Side chain swaps in a minibinder against a cupin barrel protein

A tryptophan, flanked in its loop by a phenylalanine and a histidine, marked this site on the target, a Cupin 2 conserved barrel domain-containing protein. Every structure and binding effect here was computed, not measured.

Target sequence: MDFRSLMRSYNLDEVDKKLGERFWHPVEVAHLNNWVLKATAIKGEFPWQSNEDDELFWVYKGEMLLETESSMLSLKEGEGTVIPKGIRHKQRASDRAVVLHLEPA

Starting binder, 91 residues: GKSAKERLKDLLDEYYTPENQKASALIQFAVDKAFKYGGAKEKLEEYREALREGEEEFGIDKFTEEQREELAETLEEAIEELEELVAAEAQ

Backbone model:
């Protein structure tokens, strides 16, 4: 069996192009078991949110500020963090950023 | 045929503009959470009323009146689907 017919490659630069200037609207990149990897273009500020599961954030392009009620974390390209379930947080980016999210499907 | 949840997502995608992007994202996020976890219909009900009233918060008023009416109706149908799912799981 040809391994190429069993595997797919993913290209985040192609995902980045697909996201364009459509902010705060995630696209699904890949599924792994019951997890989904998503990518979102962000700019400006998104209202306070919390999730019922932990969520991983990882910056692919640009820079984001991730605020919780007690702290503030600046993430540059290649940096990431995990927000525990139930923790209120606010996403912000002064310029366009592309952020990867990993969470249960 | 498509579920009301799927139709709502299609409408949000079709009606998307830069001006309503935050409202569009918040509604879709709330719907996804409600169906994923089987709860939080109160937030969906809040968005339904905000759509009908044309509230300025988060840019809901940046959908046209016709768009808001259709979104609100479809969201109401999605809430009914959610209630059926929650009721079935409680059996």
């Amino acid at each position: 069996m040809d391994f190429r017919s069993l595997m797919r490659s993913y290209n985040l630069d192609e995902v980045d192009k697909k996201l364009g200037e459509r902010f705060w609207h995630p696209v699904e990149v890949a599924h792994l078991n019951n997890w989904v990897l998503k990518a979102t273009a962000i700019k400006g500020e998104f209202p306070w949110q919390s999730n019922e599961d932990d969520e991983l954030f990882w910056v692919y392009k640009g820079e984001m500020l991730l605020e919780t009620e007690s702290s503030m974390l600046s993430l540059k390209e290649g940096e990431g963090t995990v927000i525990p379930k139930g923790i209120r947080h606010k996403q912000r980016a002064s310029d366009r950023a592309v952020v990867l999210h990993l969470e249960p499907a | 045929g498509k579920s009301a949840k799927e139709r709502l997502k299609d409408l949000l995608d079709e009606y998307y503009t830069p001006e309503n992007q935050k409202a569009s994202a918040l509604i879709q996020f709330a719907v996804d959470k409600a169906f994923k976890y089987g709860g939080a219909k109160e937030k969906l009900e809040e968005y339904r009323e905000a759509l009908r009233e044309g509230e300025e918060e988060f840019g809901i008023d940046k959908f046209t009146e016709e768009q808001r009416e259709e979104l609100a109706e479809t969201l109401e149908e999605a809430i009914e689907e959610l209630e059926e799912l929650v009721a079935a799981e409680a059996q």

The binder laid its second helix across the target's loops, helped by its first helix and its own loops. Each round made swaps in the reference, meaning the best design so far. Swapped positions always belong to the binder.

Round 1 swapped Y to R at position 37 in the second helix, where tyrosine lay against target E52 and D53 and hydrogen bonded to D53. This was predicted to weaken binding. Arginine kept the E52 contact and formed a salt bridge with D53, but pairing charges apparently did not make up for the ring.

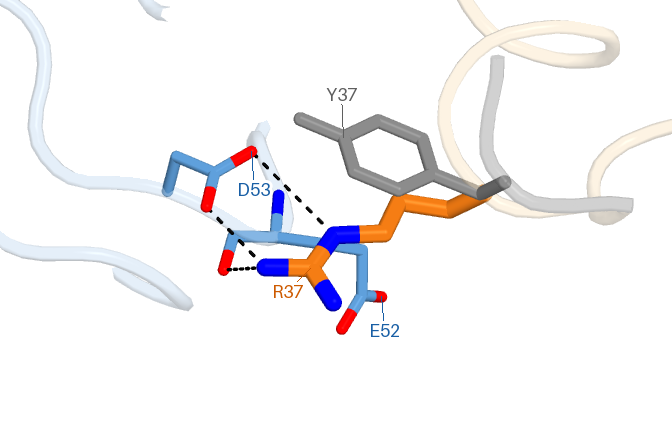
Y to R at position 37, with the old side chain gray, the new one orange, and target E52 and D53 blue. Dashes in these pictures mark polar contacts in a single prediction; a bond that most other predictions lack is treated as absent in the text.

Round 2 tried Q to A at position 21 in the second helix, where glutamine rested on target F23. Predicted binding strengthened, and this became the reference. Alanine only grazed target F23 and H25, but binder Y16 gained a hydrogen bond to the F23 backbone, and binder F29 shifted from target Q49 to P26 and F46. Less bulk may have let the helix settle better.

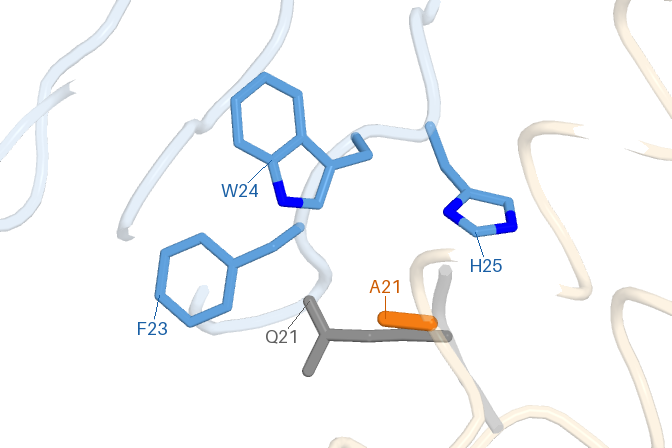
Q to A at position 21, beside target F23, W24 and H25.

In round 3 the swap was K to E at position 22, whose lysine hydrogen bonded to the backbone of target E45 and leaned on F46. Binding was predicted to weaken. Glutamate hardly reached target W24 and E45, and binder K33 lost its hydrogen bond to target Q49. A shorter, acidic side chain probably could not replace lysine's reach and hydrogen bond donor.

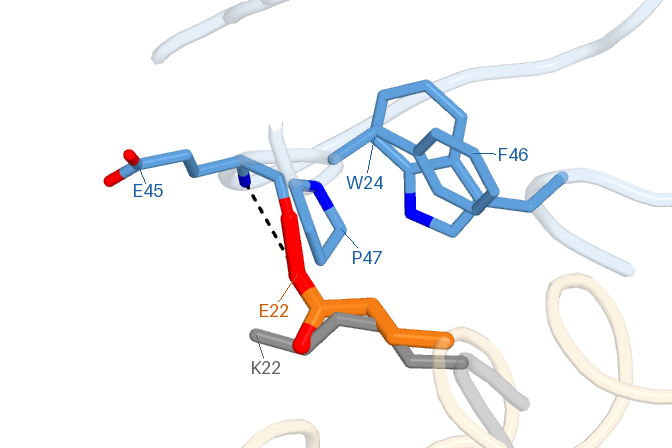
K to E at position 22, with target W24, E45, F46 and P47.

Round 4 combined D to I at position 13, Y to K at position 37 and F to Y at position 58. The first-helix aspartate had a salt bridge and a backbone hydrogen bond with target R22, the tyrosine met target E52 and D53, and the loop phenylalanine touched target P47. Together they were predicted to weaken binding greatly. Isoleucine touched target R22 and H25 without those bonds, lysine found no lasting partner, and the new tyrosine stayed on P47. Losing contacts at both ends of the site may explain it, though no swap was isolated.

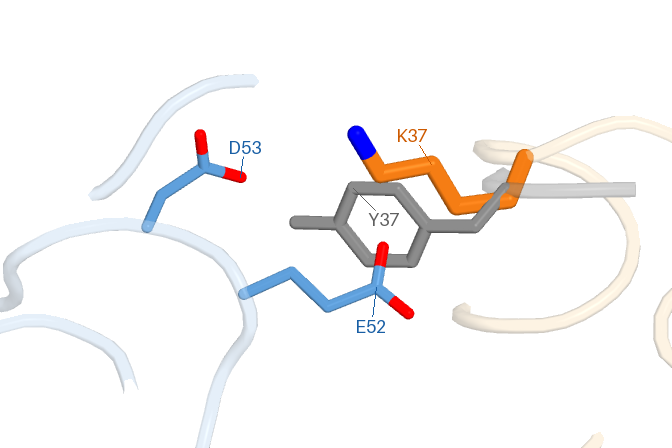
Y to K at position 37, near target E52 and D53.

Round 5 made A to G at position 25, where alanine sat against target W24 and F46. Predicted binding was about unchanged, so the reference stood. Glycine only brushed that patch, binder F29 moved back to target Q49, and binder K36 gained a salt bridge with target E103. Gains and losses seemingly balanced.

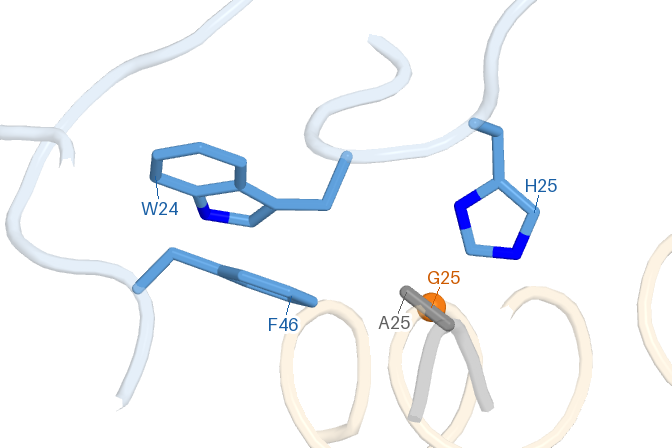
A to G at position 25, facing target W24, H25 and F46.

Round 6 swapped Q to K at position 28, a second-helix glutamine that just reached target H25. The prediction hardly moved, and the swap was dropped. Lysine lay along H25 and hydrogen bonded to it, but also brought its positive charge near target R22, perhaps cancelling the benefit.

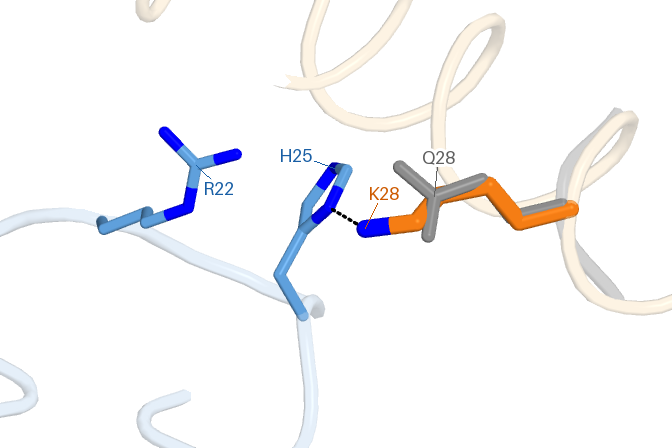
Q to K at position 28, with target R22 and H25.

Round 7 brought D to G at position 13, A to G at position 21 and F to R at position 29. On the target, the aspartate held R22, the alanine skimmed F23 and H25, and the phenylalanine covered P26 and F46. The set was predicted to weaken binding. Both glycines made little contact. Arginine hydrogen bonded to target Q49 and N51, but binder K33 lost those same bonds, so the trade probably did little to offset losing the hold on R22.

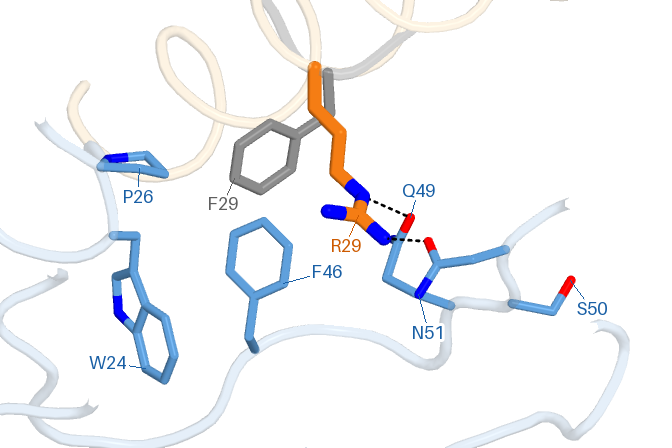
F to R at position 29, among target W24, P26, F46, Q49, S50 and N51.

Round 8 tested Y to I at position 16, a loop tyrosine that rested on target R22 and H25 and hydrogen bonded to the target backbone at E21 and F23. Predicted binding weakened sharply. Isoleucine still touched R22 and H25, but the backbone bonds vanished, as did those from binder K33 to target Q49 and N51. Tyrosine's hydroxyl likely anchored this loop in a way a hydrocarbon could not.

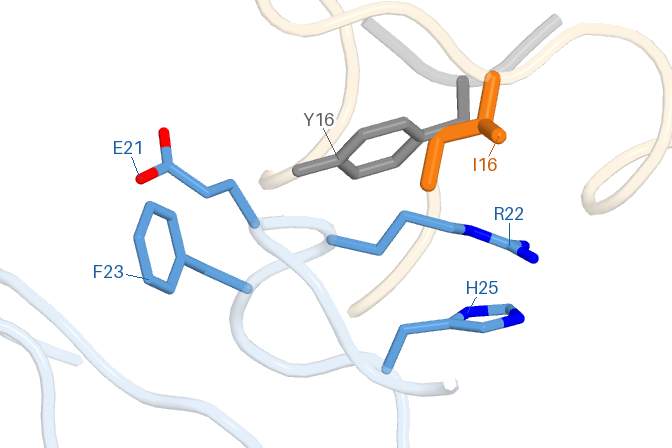
Y to I at position 16, beside target E21, R22, F23 and H25.

Round 9 joined D to Q at position 13, S to Y at position 24 and F to Y at position 58. The old residues respectively paired with target R22, hydrogen bonded to H25 and touched P47. A large weakening of binding was predicted. Binder Y24 kept a bond to H25 and lay against it, but glutamine lost the salt bridge and binder Y58 had no stable contact. Either loss, or the added bulk, could have contributed.

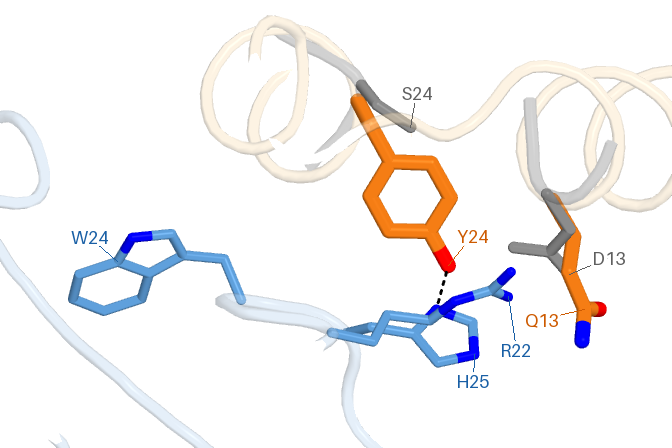
D to Q at position 13 and S to Y at position 24, with target R22, W24 and H25.

Round 10 combined T to S at position 17, A to G at position 25 and F to L at position 29. The loop threonine had no regular partner, the alanine met target W24 and F46, and the phenylalanine met target P26 and F46. The trio was predicted to strengthen binding, and all three entered the reference. Serine stayed unengaged, glycine made only faint contact, and leucine settled on target F46 and Q49. Glycine alone had been neutral, so leucine's fit is a plausible but unproven cause.

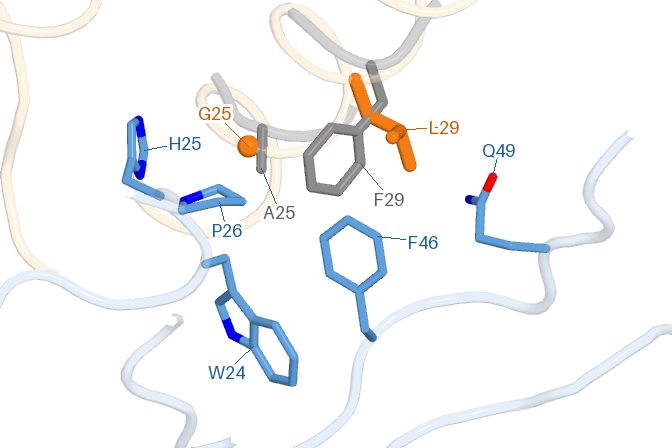
F to L at position 29 and A to G at position 25, with target W24, H25, P26, F46 and Q49.

Round 11 made L to Y at position 12, D to W at position 13 and K to F at position 36. The leucine had no persistent contact, the aspartate held target R22, and the lysine bonded to the backbone of target P104 and touched A105. Binding was predicted to weaken severely. The binder could not be placed reliably, leaving the new contacts unknown, though replacing two polar anchors with bulky rings was a likely factor.

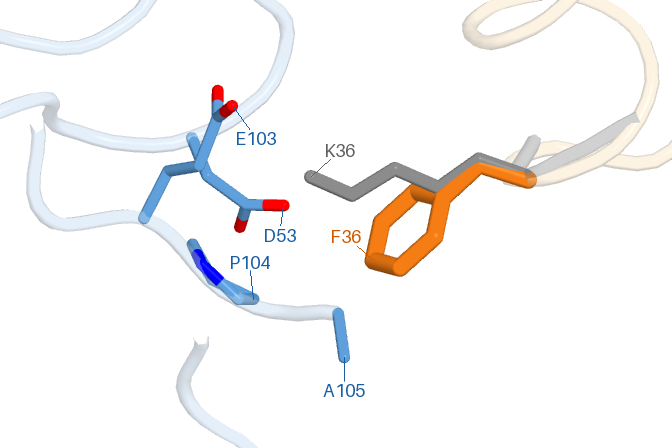
K to F at position 36, overlaid on the earlier design's pose, with target D53, E103, P104 and A105.

Round 12 tried K to Y at position 22, where lysine bonded to the backbone of target E45 and lay across F46 and P47. The swap was predicted to weaken binding greatly. Tyrosine kept a bond to that backbone and pressed on target W24, E45 and F46, though no longer P47. These contacts do not explain so large a drop.

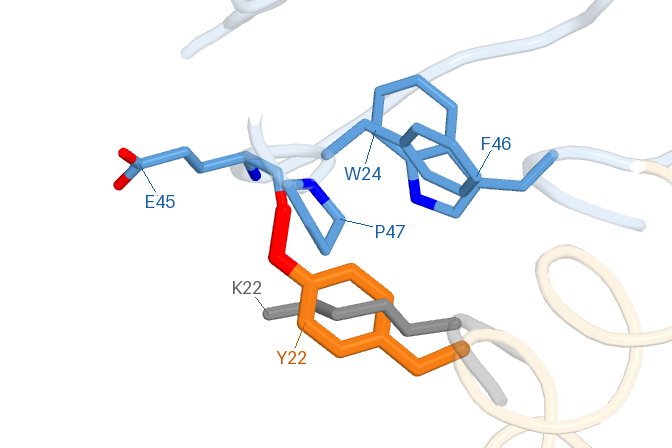
K to Y at position 22, beside target W24, E45, F46 and P47.

In round 13 came L to M at position 26, a second-helix leucine seated on target F46 and P47. Predicted binding stayed level, and the reference kept leucine. Methionine covered the same pair, suggesting that a flexible hydrophobic chain of similar size could do the same job.

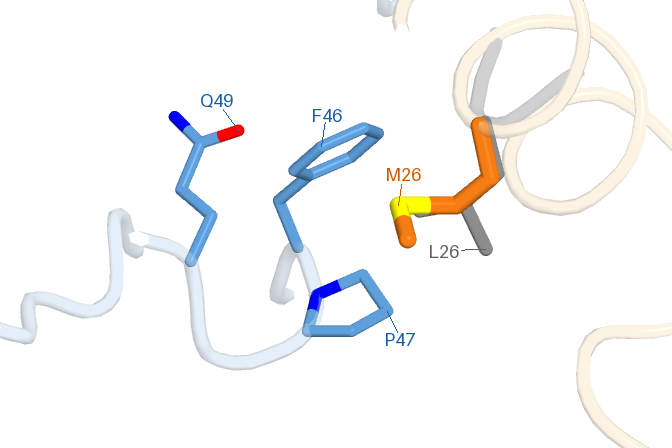
L to M at position 26, with target F46, P47 and Q49.

Round 14 grouped G to A at position 25, L to M at position 26 and L to Q at position 29. The glycine skimmed target W24, H25 and F46, while the leucines shared F46 and touched P47 and Q49 respectively. Modelled binding weakened. Alanine regained its packing, methionine preserved the old contacts, and glutamine touched F46 and hydrogen bonded to Q49. Since the first two exchanges had mattered little separately, suspicion fell on the polar amide beside an aromatic ring.

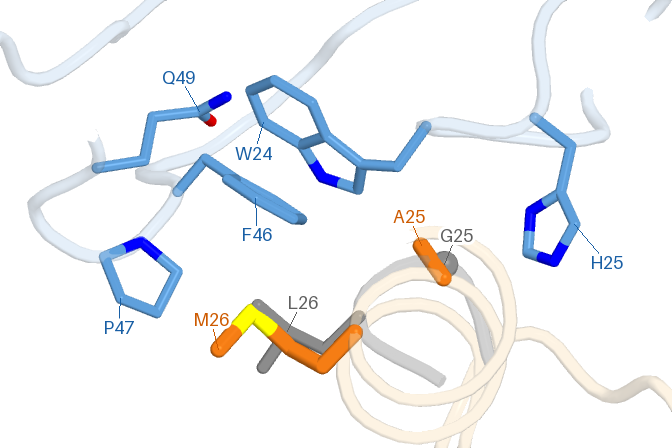
L to M at position 26 and G to A at position 25, with target W24, H25, F46, P47 and Q49.

Round 15 swapped A to E at position 21, where alanine lightly touched target F23, W24 and H25. This was predicted to weaken binding. Glutamate made fuller contact with F23 and W24, yet like the original glutamine it trailed alanine. A longer polar side chain seemed ill suited to these rings.

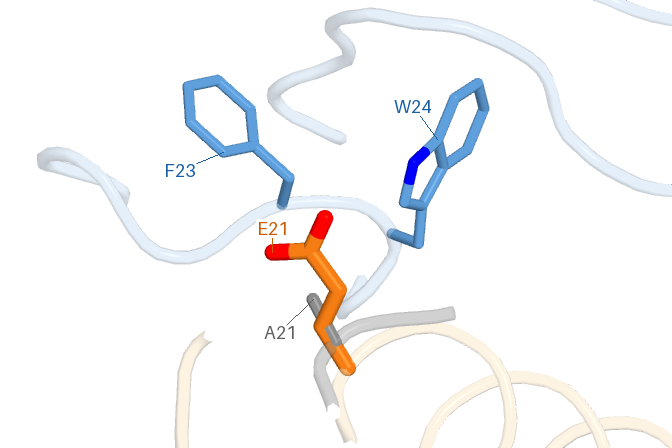
A to E at position 21, against target F23 and W24.

Round 16 tested L to N at position 26, the leucine covering target F46 and P47. Predicted binding weakened drastically, and no trustworthy bound arrangement emerged. Asparagine is short and polar, and probably could not pay for shedding water against this nonpolar patch.

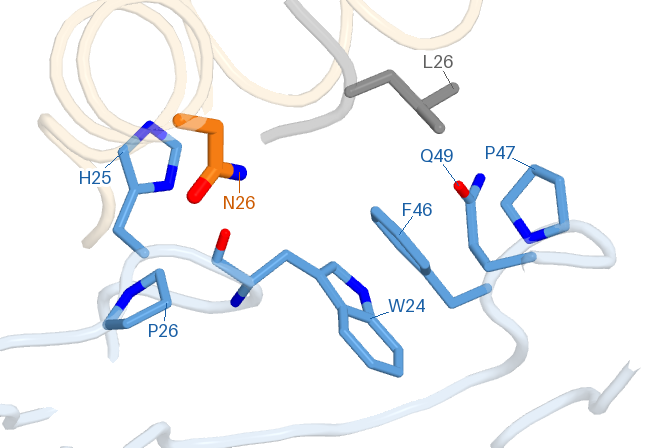
L to N at position 26, overlaid on the earlier design's pose, with target W24, H25, P26, F46, P47 and Q49.

Round 17 made Q to L at position 28, where glutamine grazed target H25 and P26. The swap was predicted to strengthen binding and joined the reference. Leucine nestled against H25, plausibly supplying the packing lysine had offered without its charge near target R22. Binder D32 also gained a salt bridge with target K38, although D32 neared the like charge of target E103, and binder K36 that of K38.

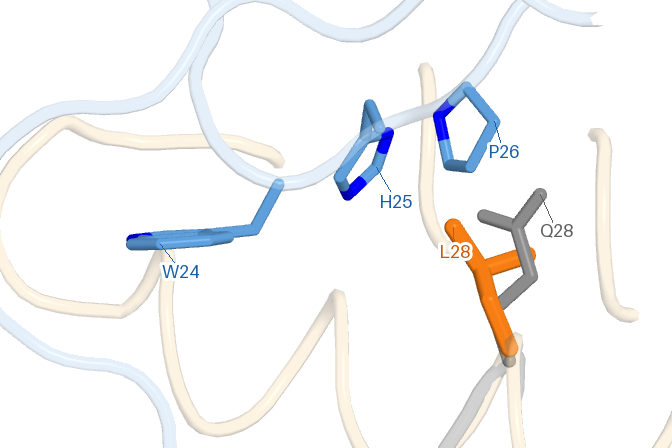
Q to L at position 28, with target W24, H25 and P26.

Round 18 tried L to F at position 26, where leucine still rested on target F46 and P47. Binding was predicted to weaken. Phenylalanine touched the same pair, while binder K36 lost a salt bridge with target E103. The larger, rigid ring may have nudged the helix out of place.

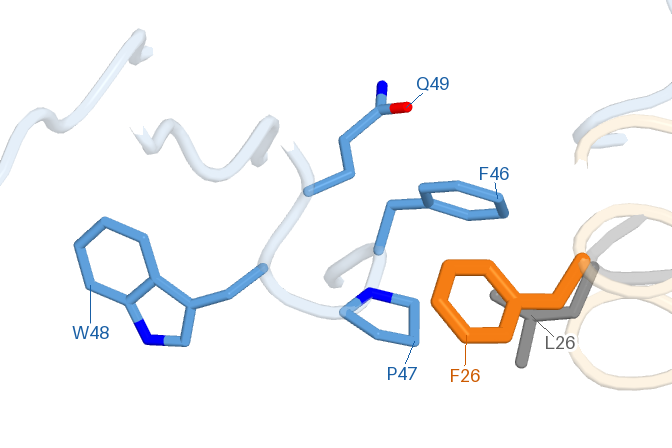
L to F at position 26, beside target F46, P47, W48 and Q49.

The best design was the reference from round 17, predicted to bind far more strongly than the start, with a confidently modelled interface. It carried T to S at position 17, Q to A at position 21, A to G at position 25, Q to L at position 28 and F to L at position 29.

Final binder: GKSAKERLKDLLDEYYSPENAKASGLILLAVDKAFKYGGAKEKLEEYREALREGEEEFGIDKFTEEQREELAETLEEAIEELEELVAAEAQ

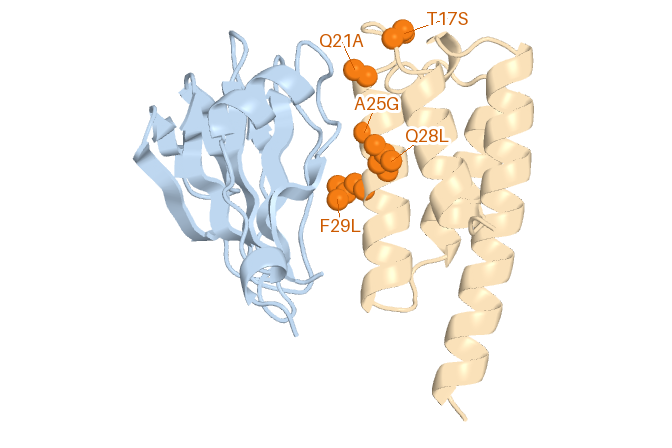
The whole final complex, with the target pale blue, the binder pale orange, and side chains that differ from the start as orange spheres.

The predictions favored medium-sized hydrophobic side chains at the center of the binder's second helix: leucine or methionine at 26 on target F46 and P47, leucine at 28 on target H25 and, less certainly, leucine at 29 on target F46 and Q49. Small residues suited the area around target W24, with alanine at binder position 21 and either glycine or alanine at 25.

Around that center, they favored keeping the polar anchors: binder Y16 on the target backbone at E21 and F23, binder K22 on the backbone of target E45, and binder Y37 on target D53. Binder D13, S24, K33 and K36 also supplied hydrogen bonds, though none was tested alone. The swaps to avoid on this evidence were long polar residues at 21, glutamate or tyrosine at 22, asparagine or phenylalanine at 26, and replacement of either anchoring tyrosine, even when the substitute offered a new salt bridge.